# Designing a nanobody against a HicA family toxin

The target is a type II toxin-antitoxin system HicA family toxin from Nitrosomonadales.

Target sequence: MKYCSCKEINALVKALVREGWSFCRGGKHGKLLEPSGKIVLTVPSSPSDHRAFLNFKRDVRHVLSSLAM

Starting nanobody, numbered sequentially along the chain: QVQLVETGGGLVQAGGSLRLSCATSGFTSDPLSMGWYRQAPGKERELVASILLGGVTNYADSVKGRFTISRDNAKNTISLEMNSLKPDDTAVYYCNINDLDYPTEENWGQGTQVTVSS

The two are predicted to dock like this:
Amino acid sequence: MKYCSCKEINALVKALVREGWSFCRGGKHGKLLEPSGKIVLTVPSSPSDHRAFLNFKRDVRHVLSSLAM
Amino acid sequence: QVQLVETGGGLVQAGGSLRLSCATSGFTSDPLSMGWYRQAPGKERELVASILLGGVTNYADSVKGRFTISRDNAKNTISLEMNSLKPDDTAVYYCNINDLDYPTEENWGQGTQVTVSS
Repeated sequence: MKYCSCKEINALVKALVREGWSFCRGGKHGKLLEPSGKIVLTVPSSPSDHRAFLNFKRDVRHVLSSLAM
Repeated sequence: QVQLVETGGGLVQAGGSLRLSCATSGFTSDPLSMGWYRQAPGKERELVASILLGGVTNYADSVKGRFTISRDNAKNTISLEMNSLKPDDTAVYYCNINDLDYPTEENWGQGTQVTVSS
């Protein structure tokens, strides 16, 4: 399944979905929910800027650190 | 170069235990996730257990309470302790790492066979 036109973001989303995260589409963006359902990540569908991967990577790291608290 | 080496597979009777280990090397950053998948003949590869960045663990429903995943950062190893094994646990078990910085690279071990006889 393709979640994002950016290959790197798509690969990260695929990995998290394999790990049990849920993906749903709404409007312009997808949403990625960790298994407890407490935290939601926004997934861009067709980002035009390479900085999107850097921003998404930072968001993922931040969410995972928050879950560990 | 990322390398993953699984050890600890073998033949065991139902109700028995095995401990799998995965030696990891070549990573320059924190992984997104590390874990174990398995594939039985004619079936798709499925998640068994994983550890996400930050330490949160995840288990397939079929192994909860029987399997325990752990990580030893000092030794760069991931382990899967398997107890109360059932014939349905028979599969090739693969170590997997998903890199946060290089997520398009597939990082799988060669696999180790676990066979549970009745």

All structures and binding outcomes here are predictions from modeled complexes, not measurements.

## Asparagine 98 to leucine, proline 103 to leucine

What happens when these two positions in the binder's CDR3 loop become leucine? The predicted loss is large, so the starting design stays. Binder Asn98 hydrogen-bonds to target Arg18, while Pro103 nestles against target Glu8, Ala11, Leu12 and Phe53. Leucine offers neither that bond nor proline's rigidity, but without a reliable modeled complex, neither replacement can be singled out.

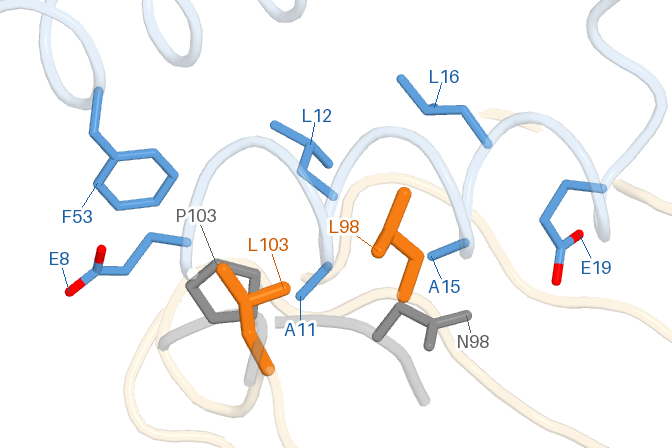
Asparagine 98 and proline 103 to leucine near target Ala11, Ala15 and Phe53, with old side chains gray, new ones orange and target residues blue. In every panel, a dashed line is a polar contact in that particular model; the description keeps to bonds found in a majority of the models.

## Aspartate 99 to methionine, leucine 100 to glutamate

Can CDR3's negative charge move one position along? This is computed to be strongly unfavorable and is dropped. Binder Asp99 only grazes the target, but Leu100 lies against target Leu12, Lys57 and Arg61. Glutamate may suit their hydrocarbon portions poorly, though no dependable pose emerges to show it.

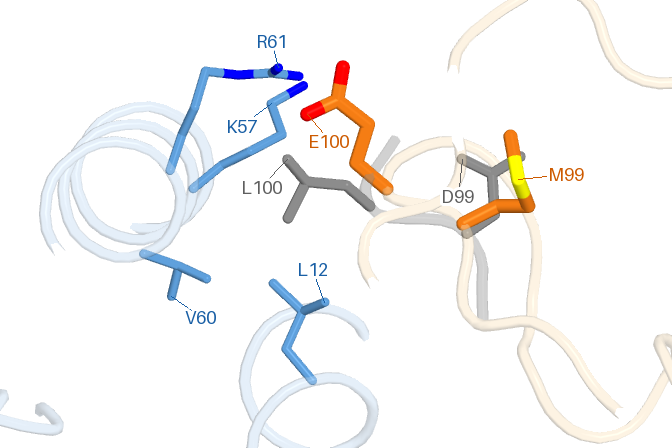
Leucine 100 to glutamate and aspartate 99 to methionine, overlaid on the earlier pose near target Leu12, Lys57 and Arg61.

## Serine 33 to threonine

Does an extra methyl group matter in CDR1? It is predicted to be harmless but brings no gain, so serine stays. Threonine rests against target Glu19 instead of hydrogen-bonding to it, and the binder's framework residue Tyr37 also loses its bond to Glu19. These contacts do not explain the even result.

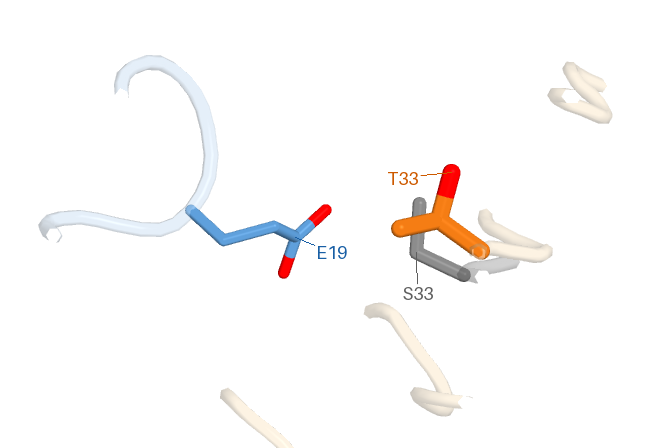
Serine 33 to threonine beside target Glu19.

## Valine 56 to isoleucine

What about a slightly larger side chain in CDR2? Predicted affinity is about the same, and valine stays. Isoleucine keeps target Leu67 and trades Ala68 for Leu64, apparently an even hydrophobic exchange, although binder Asp30 loses its salt bridge to target Arg61.

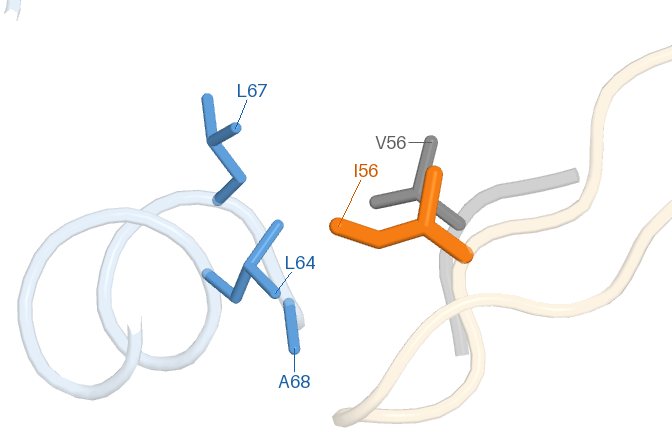
Valine 56 to isoleucine beside target Leu64, Leu67 and Ala68.

## Serine 33 to glutamate, threonine 104 to isoleucine

How does the binder fare without these two hydroxyls? The pair is predicted to diminish binding sharply and is discarded. Binder Ser33 bonds to target Glu19, and Thr104 touches target Lys7 and Glu8. Repulsion between the new glutamate and Glu19 is plausible, but the complex is too uncertain to assign a cause.

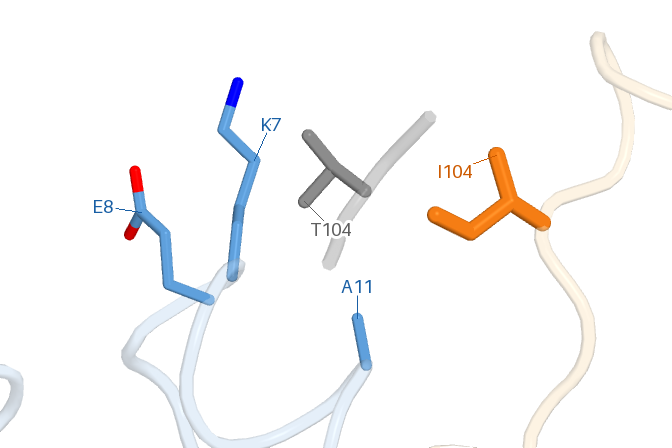
Threonine 104 to isoleucine, overlaid on the earlier pose near target Lys7, Glu8 and Ala11.

## Leucine 52 to phenylalanine, glycine 54 to asparagine

Does CDR2 benefit from more bulk at both positions? The result is a predicted loss, so the start remains the best design so far. Binder Phe52 adds target Leu16 and Trp21 to leucine's contacts with Glu19 and Leu64, and Asn54 bonds to Leu64's backbone. Binder Ser50, however, loses its bond to target Glu19. The contacts leave the cause unclear.

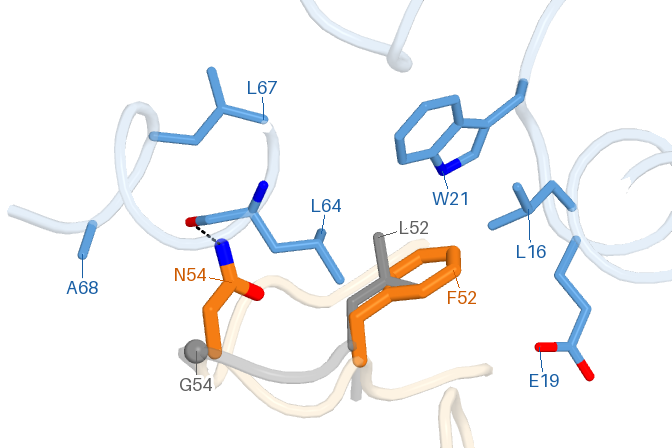
Leucine 52 to phenylalanine and glycine 54 to asparagine near target Leu16, Trp21 and Leu64.

## Valine 56 to phenylalanine, proline 103 to isoleucine

What do larger hydrophobic residues do in CDR2 and CDR3 together? They are predicted to be very harmful and are not kept. Binder Phe56 meets target Pro35 instead of Leu67 and Ala68, while Ile103 retains proline's partners. Lost helix contact or lost loop rigidity could be responsible.

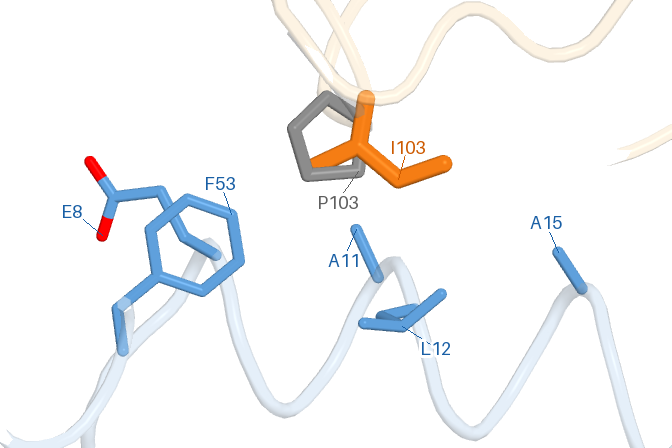
Proline 103 to isoleucine near target Glu8, Ala11, Leu12 and Phe53.

## Asparagine 98 to glutamine

What if this CDR3 amide reaches farther? That is computed to be favorable, giving a new best design so far. Glutamine keeps the contact with target Ala15 and the hydrogen bond to Arg18, while binder Tyr37 switches its bond from target Glu19 to Arg18. The benefit may lie in this rearranged network.

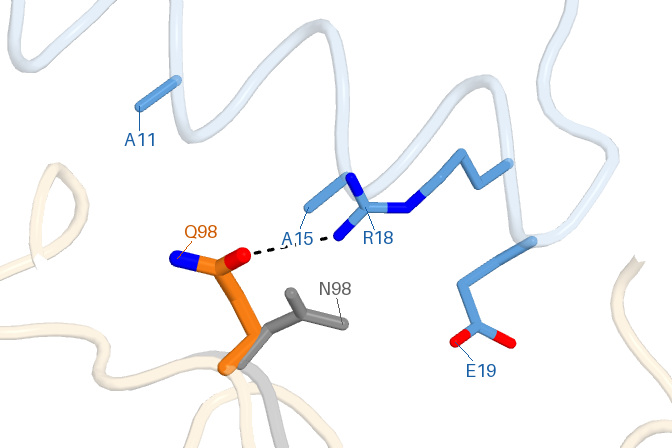
Asparagine 98 to glutamine near target Ala15, Arg18 and Glu19.

## Leucine 32 to isoleucine, serine 33 to asparagine

How does CDR1 respond to these neighboring replacements? Predicted affinity is much lower, and both are dropped. Binder Ile32 adds target Leu64 to its Leu16 contact, but Asn33 loses serine's bond to target Glu19. Binder Gln98 also lets go of target Ala15 and Arg18, suggesting a disturbed polar network.

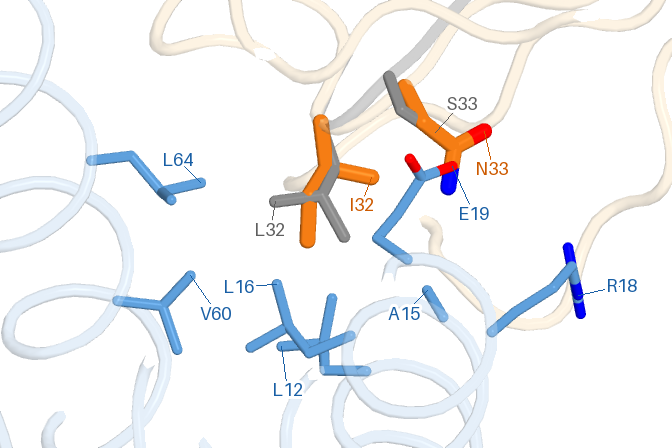
Leucine 32 to isoleucine and serine 33 to asparagine near target Leu16, Glu19 and Leu64.

## Serine 33 to arginine, glutamine 98 to isoleucine

Is a positive charge in CDR1, with a hydrocarbon in CDR3, a good trade? It is predicted to diminish binding and is set aside. Binder Arg33 forms a salt bridge with target Glu19 but sits near the like-charged Arg18, while Ile98 cannot keep glutamine's bond to Arg18. Those costs may outweigh the bridge.

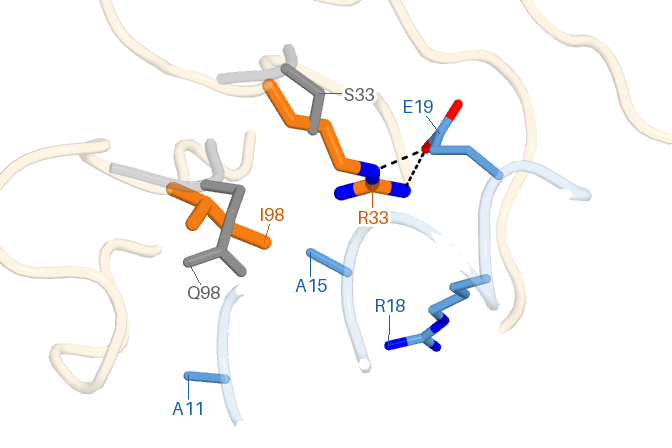
Serine 33 to arginine and glutamine 98 to isoleucine near target Arg18 and Glu19.

## Leucine 52 to phenylalanine, leucine 100 to phenylalanine

How do aromatic rings fare in CDR2 and CDR3? They are predicted to boost binding, and both join Gln98 in the best design so far. Binder Phe52 again reaches target Leu16 and Trp21, while Phe100 adds target Val60 to Leu12, Lys57 and Arg61. The broad rings probably cover these surfaces more fully. Since Phe52 also appeared in a predicted loss, credit belongs to the pair.

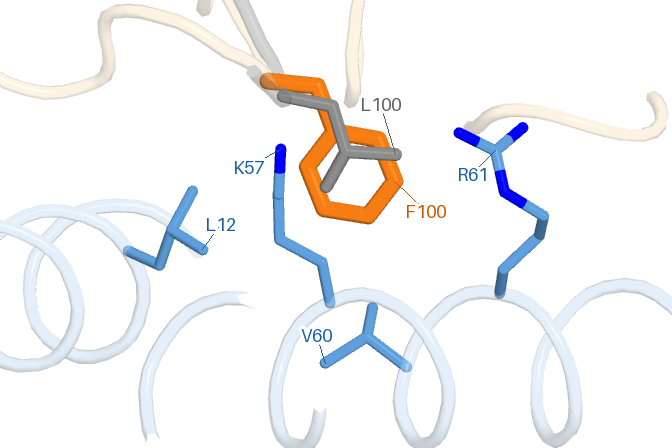
Leucine 100 to phenylalanine near target Leu12, Lys57, Val60 and Arg61.

## Serine 50 to lysine, proline 103 to phenylalanine

What about a charge in CDR2 and another ring in CDR3? This brings a large predicted loss and goes no further. Binder Lys50 turns serine's contact with target Glu19 into a salt bridge, and Phe103 trades target Glu8 for Ala15. The pose shifts, and binder Tyr37 loses its bonds to target Arg18 and Glu19, perhaps because the larger side chains displace the binder.

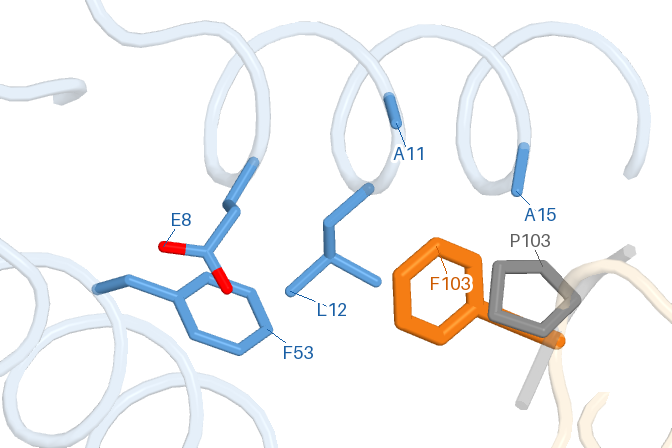
Proline 103 to phenylalanine near target Ala11, Ala15 and Phe53, with the old binder overlaid on the new pose.

## Proline 31 to alanine, glutamine 98 to asparagine

What follows from changing CDR1's proline and restoring CDR3's shorter amide? The pair is predicted to be helpful and becomes the best design so far. Binder position 31 has no steady target contact either way. Gln98, by now, touches only target Ala15, whereas Asn98 also bonds to Arg18 and Glu19. Binder Ser50 regains its bond to target Glu19, and Asp30 bridges to target Arg61. The preferred amide may depend on its surroundings, though Ala31 could contribute indirectly.

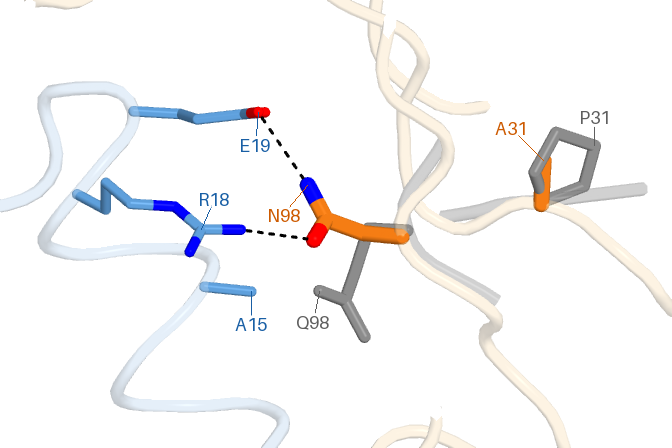
Glutamine 98 to asparagine and proline 31 to alanine, with target Ala15, Arg18 and Glu19.

## Phenylalanine 52 to histidine

Can a different ring serve in CDR2? Histidine is computed to be strongly unfavorable, so phenylalanine stays. Binder His52 keeps target Leu64 but loses Leu16, Glu19 and Trp21. The smaller, more polar ring seems poorly matched to this largely hydrophobic patch.

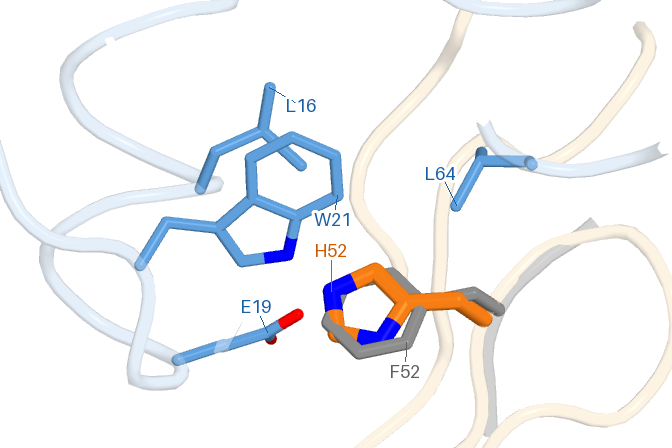
Phenylalanine 52 to histidine near target Leu16, Glu19, Trp21 and Leu64.

## Phenylalanine 52 to leucine, phenylalanine 100 to leucine

What if both original leucines return? Predicted affinity is lower, and the rings stay. Binder Leu52 only brushes the target, and Leu100 loses target Val60 and Arg61. This supports the inference that the phenylalanines together fill the interface better.

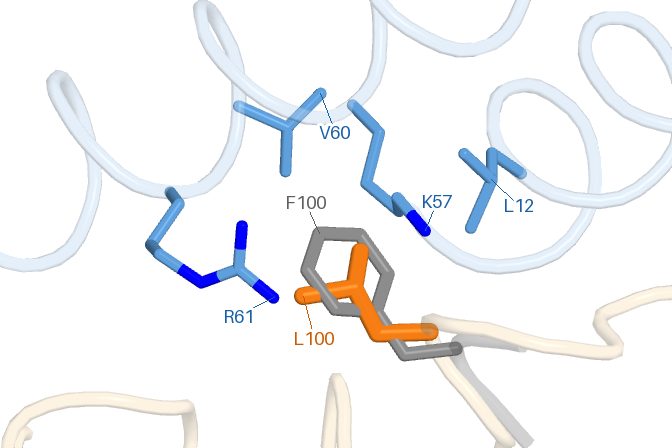
Phenylalanine 100 to leucine near target Leu12, Lys57, Val60 and Arg61.

## Serine 33 to glycine

Does this CDR1 position need a side chain? Removing it is predicted to be very harmful, so serine stays. The side-chain bonds from binder positions 33, 37 and 50 to target Glu19 vanish, and new backbone bonds apparently cannot compensate. With threonine tolerated earlier, a small hydroxyl-bearing residue seems to suit this spot.

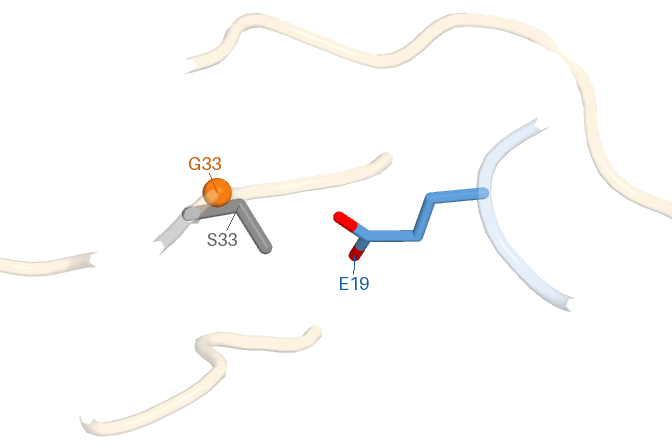
Serine 33 to glycine beside target Glu19.

## Phenylalanine 100 to aspartate

Would an acid suit CDR3 beside target Lys57 and Arg61? The predicted loss is large, and phenylalanine stays. Binder Asp100 makes a salt bridge with Arg61 but gives up target Leu12 and Val60, while binder Tyr37 and Ser50 lose bonds to target Glu19. Hydrophobic coverage appears to matter more here than charge pairing.

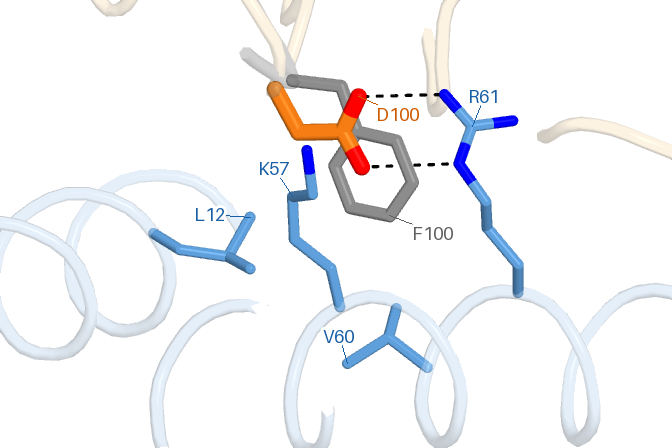
Phenylalanine 100 to aspartate near target Leu12, Lys57, Val60 and Arg61.

## Serine 33 to valine, glycine 54 to asparagine

How do valine in CDR1 and asparagine in CDR2 combine? They are predicted to diminish binding greatly and are dropped. Binder Val33 cannot make serine's bond to target Glu19. Asn54 again bonds to target Leu64's backbone, but binder Phe52 loses target Trp21. Either replacement could contribute.

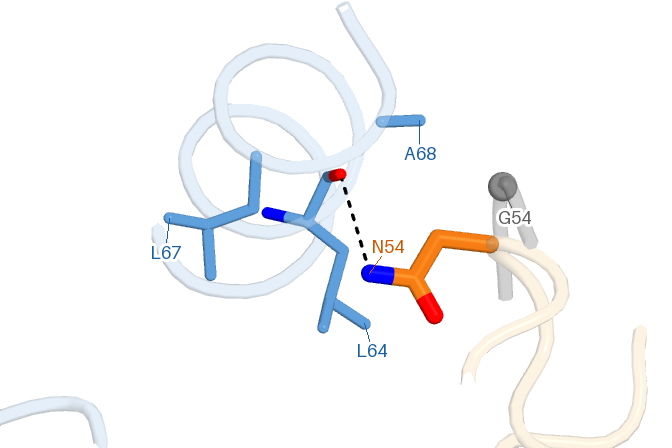
Glycine 54 to asparagine near target Leu64, Leu67 and Ala68.

## What this target wants from a binder

The best design overall carries proline 31 to alanine, leucine 52 to phenylalanine and leucine 100 to phenylalanine. Its modeled interface is confident, and its predicted affinity is much higher than the start's.

Final sequence: QVQLVETGGGLVQAGGSLRLSCATSGFTSDALSMGWYRQAPGKERELVASIFLGGVTNYADSVKGRFTISRDNAKNTISLEMNSLKPDDTAVYYCNINDFDYPTEENWGQGTQVTVSS

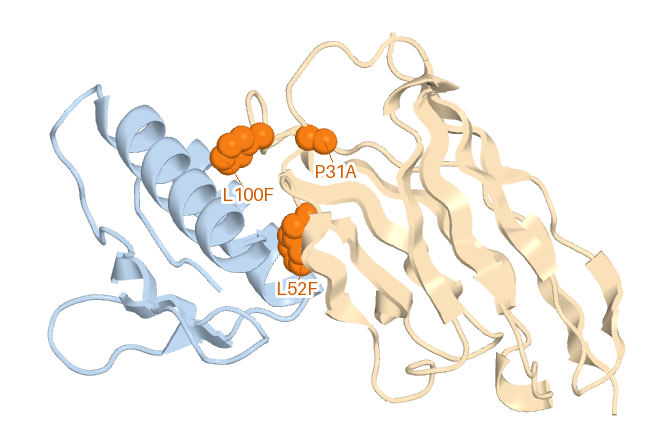
The whole final complex, with the target pale blue, the binder pale orange and side chains that differ from the start as orange spheres.

The predictions favor a pair of large hydrophobic rings: binder Phe52 against target Leu16, Trp21 and Leu64, and Phe100 against target Leu12, Val60 and the stems of Lys57 and Arg61. Around target Arg18 and Glu19, they favor neutral hydrogen-bonding groups, supplied by binder Ser33, Tyr37, Ser50 and an amide at 98. Binder Asp30 and Asp101 add modeled salt bridges to target Arg61 and Lys57, and valine or isoleucine suits position 56.

The predictions disfavor histidine at binder position 52, an acid at 100 and loss of the hydroxyl at 33. They also lean toward keeping Gly54 and Pro103, though these change only alongside other replacements. A new salt bridge is no guarantee of predicted gain when it comes at the expense of hydrophobic contact or the network around target Glu19.